# Refining a nanobody against the Myosin-2B Dilute domain

The starting design was a nanobody modelled against a largely helical patch on the Dilute domain of Myosin-2B from Naumovozyma castellii. All structures and outcomes here came from computation, not from measurement.

Target sequence: HSILKQTVQDLIGKISSMDAKKCVTFGLYWIISLHKLSSLPQEPAVLNKLQDKFYKTWLKQCFNQMKTVDSILILFDTISEFTLFFQGTTELLTNIITALLQHINAKWFNDLLIKQNTLSWTHGLEKDSEIKKVLDWCNSHKIRNSTEYLRNVNQACKLLQLRISNISDFQLVCEFCYDLSSLQMHALLTKYRPTQFEKPIPVDVLNHLSNTARR

Starting nanobody: EVQLLESGGGEVQPGGSLRLSCAASGFTFSDFFMSWYRQAPGKQREWVSTITRRGKAYYAESVKGRFTISRDNAKNTLYLQMSSLRAEDTAVYYCAAIDPDRITELDELYTSPAYWGQGTLVTVKP

Predicted starting complex, target first:
Amino acid sequence: HSILKQTVQDLIGKISSMDAKKCVTFGLYWIISLHKLSSLPQEPAVLNKLQDKFYKTWLKQCFNQMKTVDSILILFDTISEFTLFFQGTTELLTNIITALLQHINAKWFNDLLIKQNTLSWTHGLEKDSEIKKVLDWCNSHKIRNSTEYLRNVNQACKLLQLRISNISDFQLVCEFCYDLSSLQMHALLTKYRPTQFEKPIPVDVLNHLSNTARR
Amino acid sequence: EVQLLESGGGEVQPGGSLRLSCAASGFTFSDFFMSWYRQAPGKQREWVSTITRRGKAYYAESVKGRFTISRDNAKNTLYLQMSSLRAEDTAVYYCAAIDPDRITELDELYTSPAYWGQGTLVTVKP
């Protein structure tokens, strides 16, 4: 009881200072082992709270390793392989991957929304390609509903790739991008720069969106 | 497994009405655009109507004002209310689902359904 509580507190401290690569498999082992122990009768509610804190600390270490699509897929492979090796459940694997997808969605969407000074059709194409690689991994590992967890960045890519010639086109494009706010769409489209083979986004579309975003 | 199962077809007199239904399963219905197509004997399949995931409806000119597309996301069901039916509306009517995440050009909305139903026959007597 108190020995197990102290052990979990020590694990939280250790995983917070551990080398990033060793952290993934070390933390996953203990997440699975502590989950098996918490299913036993007479486990106290305070232990569940500490286990949740350990899990969230471990997830933050995982988030810090997701620098590129290649590093993401390596992390996913590691988590999938060692979840099986440590006799974890498919439910646990799905929950972990889902949490990582939600982080990827937020990070990649903010990269487009905030960190890029200009955007182009090519930015949409390249990010769409990276999204497809992540979704292909998820499909091959039977992670259900994976597309839902990347919907914001996917809709941003759609907004950058669909050609908008008039207000009617824009209204249809909004049906593809309905999870994006008017403010978010305005931020993306004002940074959009057409290639030499494209017409610019019509000024009346940009004005329409600017007026909607101010509301 | 994805399934689109049409029903409600039958024979009707000119000027009459029919309501077609399409029950969907095996995919997240609320995320898809849904469409009706039809194919008259000896003719190419033609687009009839599309409804977006938020319920905005689009119609072919030949049916505008006479047909109404609708969806019930809670029941995973697509509908086509047909009124003022004419002999030229005689066709097999197909339910189709369009994945908006796969569309890269806007005109693919009319040409690139991901899934098709088996069809239901509508006959308008001469």

Numbering is sequential along each chain and follows no antibody scheme. The binder's CDR2 gathered around target Glu175, with Thr52 hydrogen-bonding to it, Arg54 forming a salt bridge and Lys56 lying against it. Target Phe176 met Phe33 of CDR1 and Pro100, Ile103 and Leu106 of CDR3. Each round changed the best design so far, and changes were kept only if they improved it.

## The loops around target Glu175 and Phe176

Round 1 put glutamine in place of Phe33 and serine in place of Leu106. The predicted effect was much weaker binding. Both original side chains had covered target Phe176, and Leu106 also reached target Leu162, Leu172 and Val173. No reliable pose emerged. Polar replacements plausibly suited this greasy surface poorly, though their separate effects were unknown.

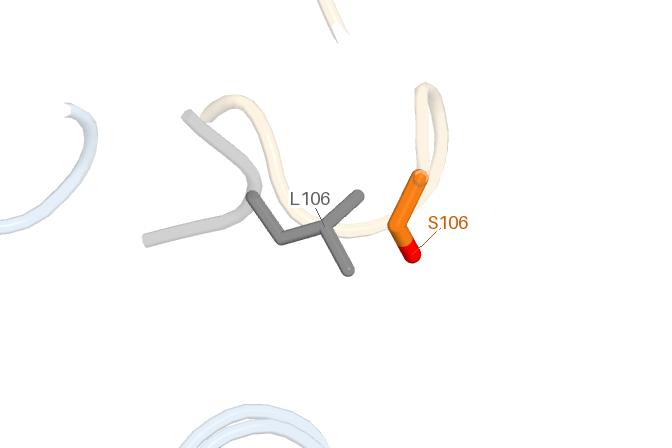
Serine (orange) in place of Leu106 (gray), with the old binder overlaid on the new pose and no target residue, blue in other close-ups, near enough to draw. The close-ups each come from a single predicted structure, whose polar contacts are dashed; the text counts only contacts that most of the models share.

Following round 2, with leucine in place of Arg53, predicted binding was reduced. The arginine had hydrogen-bonded to the backbone of target Glu175 and Phe176 and rested on target Tyr178. The new pose was uncertain, but a leucine side chain cannot donate hydrogen bonds, which may explain the loss.

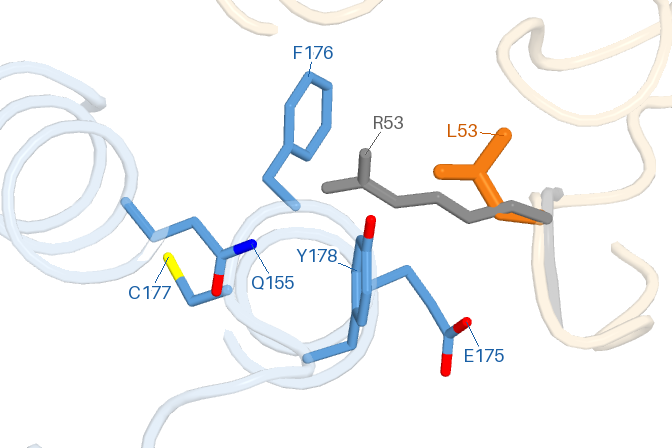
Leucine in place of Arg53, with target Gln155, Glu175, Phe176 and Tyr178.

Round 3 combined glutamine in place of Phe33 with tryptophan in place of Arg54. This variant's modelled grip was far looser than before. The changes removed an aromatic contact with target Phe176 and the charge that paired with target Glu175. Either loss could have left the binder without a dependable placement.

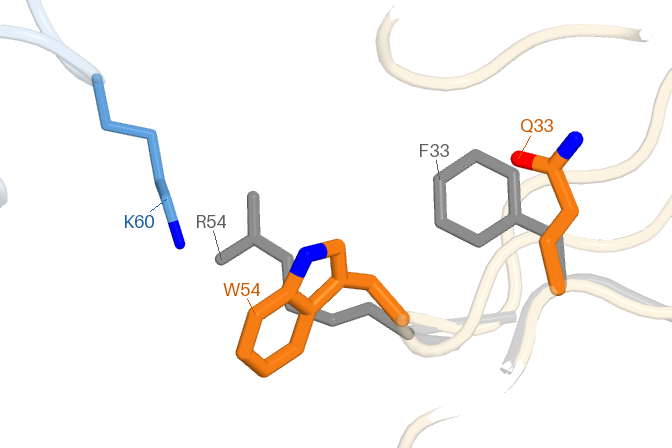
Tryptophan in place of Arg54 and glutamine in place of Phe33, with target Lys60 and the old binder overlaid on the new pose.

## CDR3 along target Lys158 and Leu162

In round 4, with phenylalanine in place of Ile103, the expected effect was much weaker binding. The isoleucine had touched target Phe176 while its backbone hydrogen-bonded to target Lys158. The variant could not be placed with confidence, perhaps because the ring was too bulky for that space.

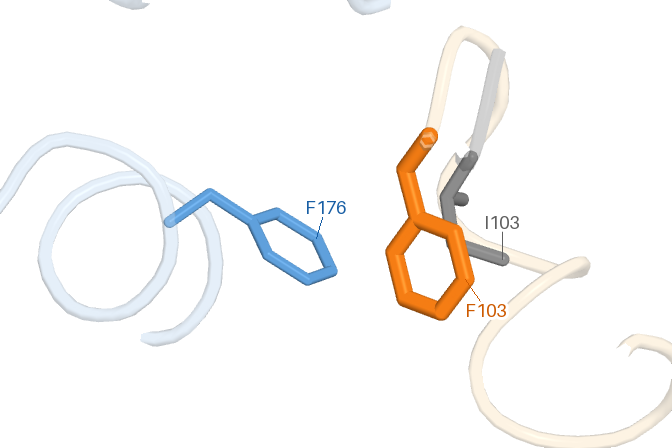
Phenylalanine in place of Ile103, with target Phe176.

Following round 5, with asparagine in place of Arg54 and valine in place of Leu106, computed binding was greatly reduced. Asparagine could not keep the salt bridge to target Glu175, and valine may have been too short to span the leucine's hydrophobic patch. The pose was unresolved, and neither change could be blamed alone.

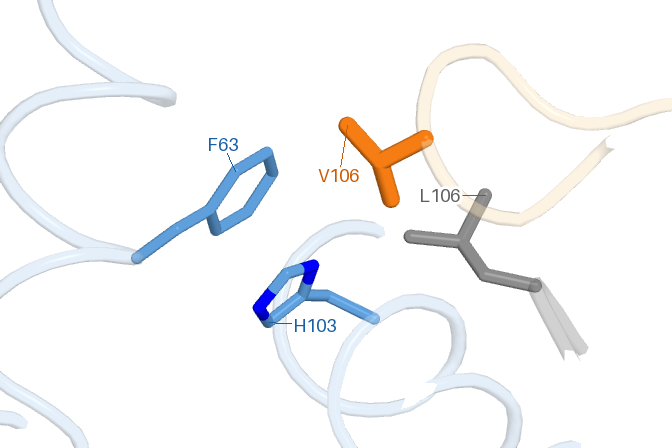
Valine in place of Leu106, with target Phe63 and His103 and the old binder overlaid on the new pose.

Round 6 put isoleucine in place of Thr104, and the predicted grip was far looser than before. The threonine had only grazed target Gln161 and Leu162, so its contacts did not explain why the variant lacked a convincing pose.

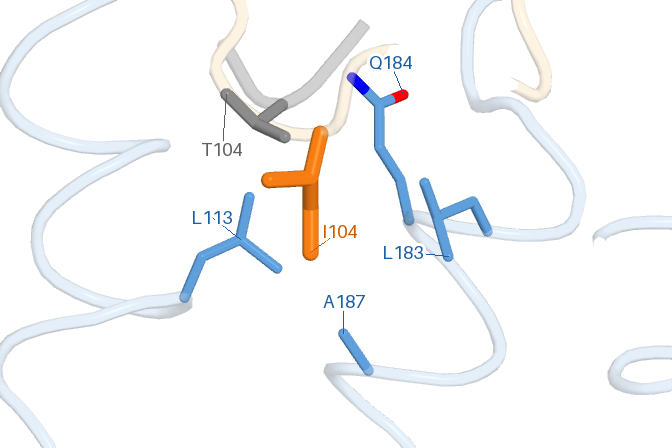
Isoleucine in place of Thr104, with target Leu113, Leu183, Gln184 and Ala187 and the old binder overlaid on the new pose.

## The interface rim and the base of CDR3

Round 7 paired phenylalanine in place of Tyr58 with serine in place of Glu105. The predicted effect was stronger binding, and both changes were carried forward. Without its hydroxyl, the ring still lay on target Leu172 and now also met target Gln171. Ser105, like the glutamate, merely brushed target Leu162. Meanwhile, binder Arg53 lost its hydrogen bond to the backbone of target Phe176, and binder Arg54 stopped packing against target Glu175, so the contacts gave no clear account of the gain.

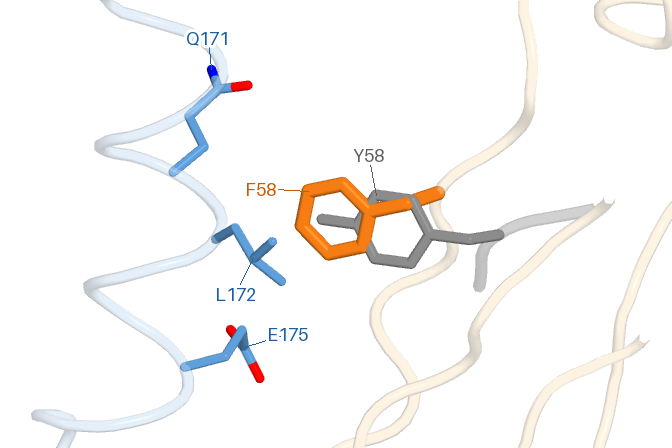
Phenylalanine in place of Tyr58, with target Gln171, Leu172 and Glu175.

Following round 8, which put glutamate back in place of Ser105, predicted binding was reduced. Yet the glutamate formed a salt bridge with target Arg163, and binder Arg54 regained its packing against target Glu175. An exposed salt bridge may not repay the cost of stripping water from its charges. This reversal isolated position 105 and suggested that serine had contributed to the previous gain.

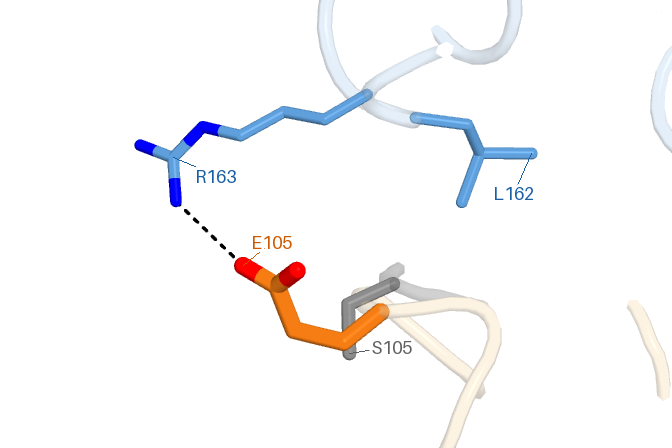
Glutamate in place of Ser105, with target Leu162 and Arg163.

With valine in place of Ile98 in round 9, the modelled grip was slightly tighter, and this became the best design so far. Neither residue made lasting contact with the target, leaving the small gain unexplained.

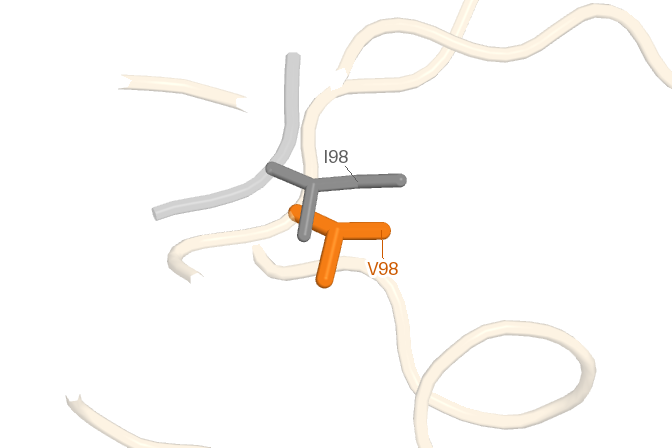
Valine in place of Ile98, with no target residue near enough to draw.

## The surface facing target Leu172, Glu175 and Phe176

Round 10 put serine in place of Thr52 and phenylalanine in place of Lys56. The computed effect was weaker binding. Ser52 kept the hydrogen bond to target Glu175, Phe56 lay against that same residue, and binder Arg53 gained a hydrogen bond to its backbone. Losing a positive charge beside the glutamate may have hurt, but this round alone could not separate the changes.

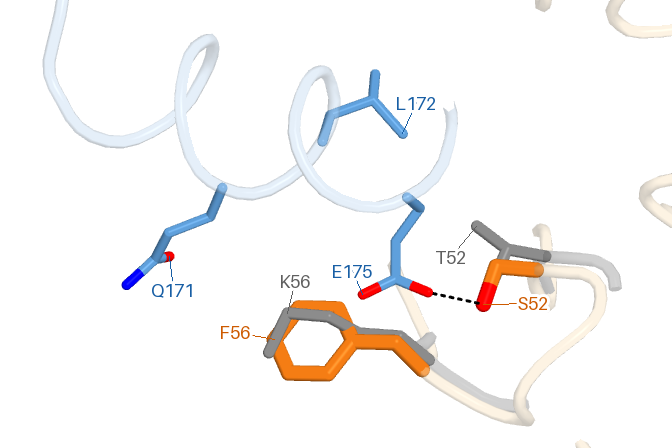
Serine in place of Thr52 and phenylalanine in place of Lys56, with target Gln171, Leu172 and Glu175.

Following round 11, with asparagine in place of Phe58 and tryptophan in place of Ile103, expected binding was sharply reduced. No trustworthy pose was found. The first change took away the ring on target Leu172, while the second again enlarged the side chain beside target Phe176. Crowding would agree with round 4, although either change could have mattered.

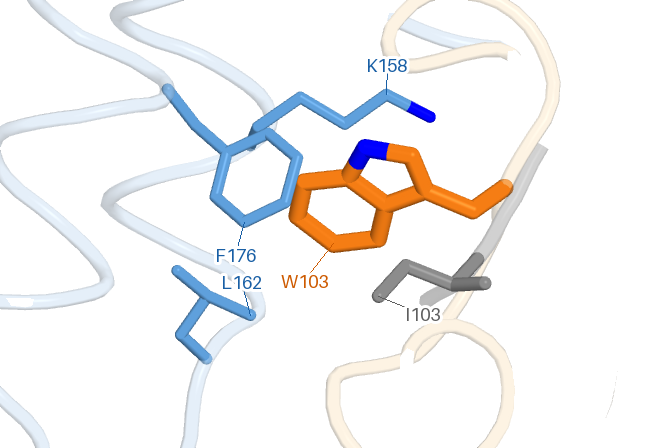
Tryptophan in place of Ile103, with target Lys158, Leu162 and Phe176.

Round 12 put tyrosine in place of Thr52, and the computed grip was far looser than before. The threonine had hydrogen-bonded to target Glu175. Tyrosine carries its hydroxyl at the far end of a large ring that probably did not fit, though the pose was too uncertain to show this.

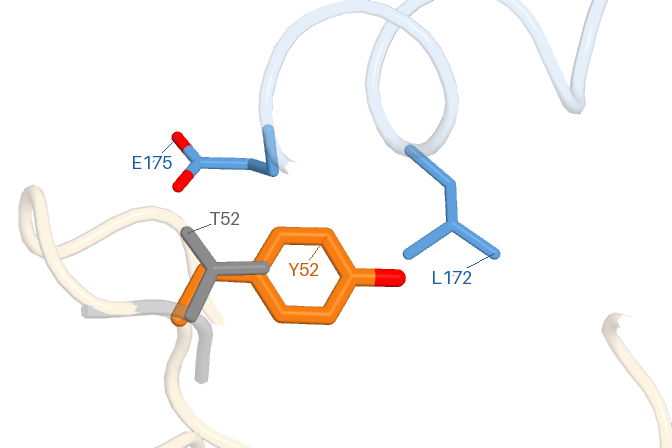
Tyrosine in place of Thr52, with target Leu172 and Glu175.

## The flank of CDR1 and the middle of CDR3

In round 13, tyrosine in place of Phe32 left predicted binding about the same, and the change was not kept. Neither ring engaged the target steadily. A salt bridge appeared between binder Asp107 and target Arg163 without evident benefit.

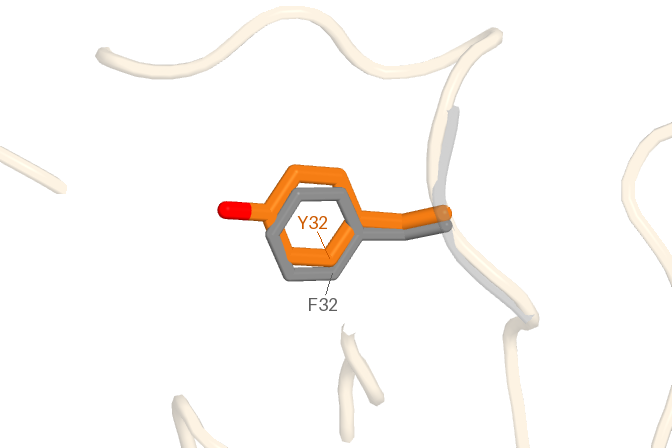
Tyrosine in place of Phe32, with no target residue near enough to draw.

Following round 14, with glutamate in place of Asp101 and isoleucine in place of Ser105, modelled binding was greatly reduced. The backbone of Asp101 had hydrogen-bonded to target Lys158, whereas Ser105 hardly reached target Leu162. The variant had no well-defined pose, possibly because one or both larger side chains disturbed the loop.

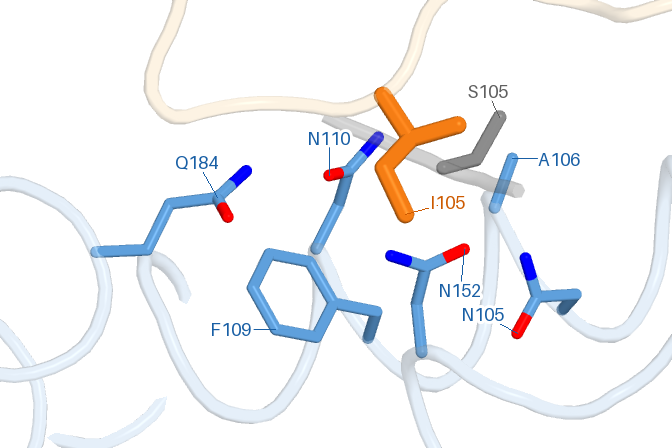
Isoleucine in place of Ser105, with target Asn105, Ala106, Phe109 and Asn110 and the old binder overlaid on the new pose.

## CDR2 beside target Glu175

Round 15 combined tyrosine in place of Thr52 with glutamine in place of Lys56. The predicted grip was far looser than before. Both original residues had contacted target Glu175, and their replacements could not be reliably positioned. Tyrosine alone had caused a large loss in round 12, so the glutamine's effect remained unknown.

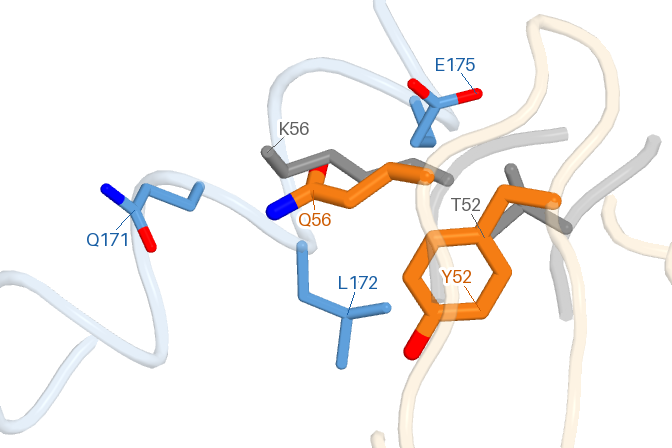
Tyrosine in place of Thr52 and glutamine in place of Lys56, with target Gln171, Leu172 and Glu175.

Round 16 put serine in place of Thr52. The predicted effect was stronger binding, and the change was kept. Serine preserved the hydrogen bond and packing with target Glu175, which binder Phe58 now also reached. Binder Tyr110 gained a hydrogen bond to target Asp169 and settled on target Leu172 as binder Leu106 left it. Removing a methyl group may have let the binder seat itself better. Because serine helped alone, the loss in round 10 pointed to phenylalanine in place of Lys56.

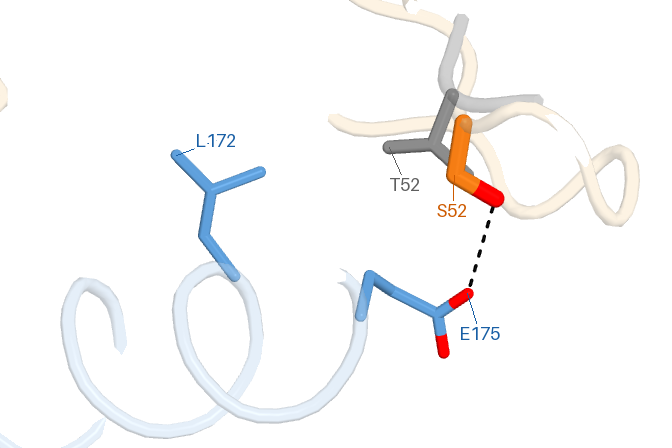
Serine in place of Thr52, with target Leu172 and Glu175.

## The whole interface

The best design overall carried Ser52, Phe58, Val98 and Ser105. It was predicted to bind far better than the starting design, with moderate confidence in its modelled interface.

Final nanobody: EVQLLESGGGEVQPGGSLRLSCAASGFTFSDFFMSWYRQAPGKQREWVSTISRRGKAFYAESVKGRFTISRDNAKNTLYLQMSSLRAEDTAVYYCAAVDPDRITSLDELYTSPAYWGQGTLVTVKP

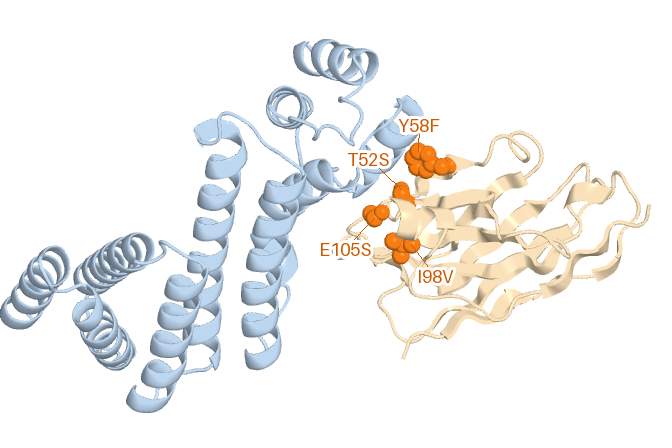
The final complex, with the target pale blue, the binder pale orange and the side chains that differ from the start as orange spheres.

The predictions favored a binder that met target Glu175 with a small hydroxyl side chain at position 52, preferably serine, and positive charges at 54 and 56, with Arg53 resting on target Tyr178. They also favored hydrophobic cover over target Leu162, Leu172, Val173 and Phe176, supplied by binder Phe33, Phe58, Pro100, Ile103, Leu106, Leu109 and Tyr110, alongside CDR3 backbone hydrogen bonds to target Lys158. At the binder's rim, the small polar Thr104 and Ser105 were preferred.

They disfavored aromatic rings at binder positions 52, 56 and 103, leucine at 53, isoleucine at 104, and the paired changes that gave up Phe33, Arg54 or Leu106. Salt bridges to target Arg163 came with no predicted advantage, so an added contact was not in itself a reason to keep a change.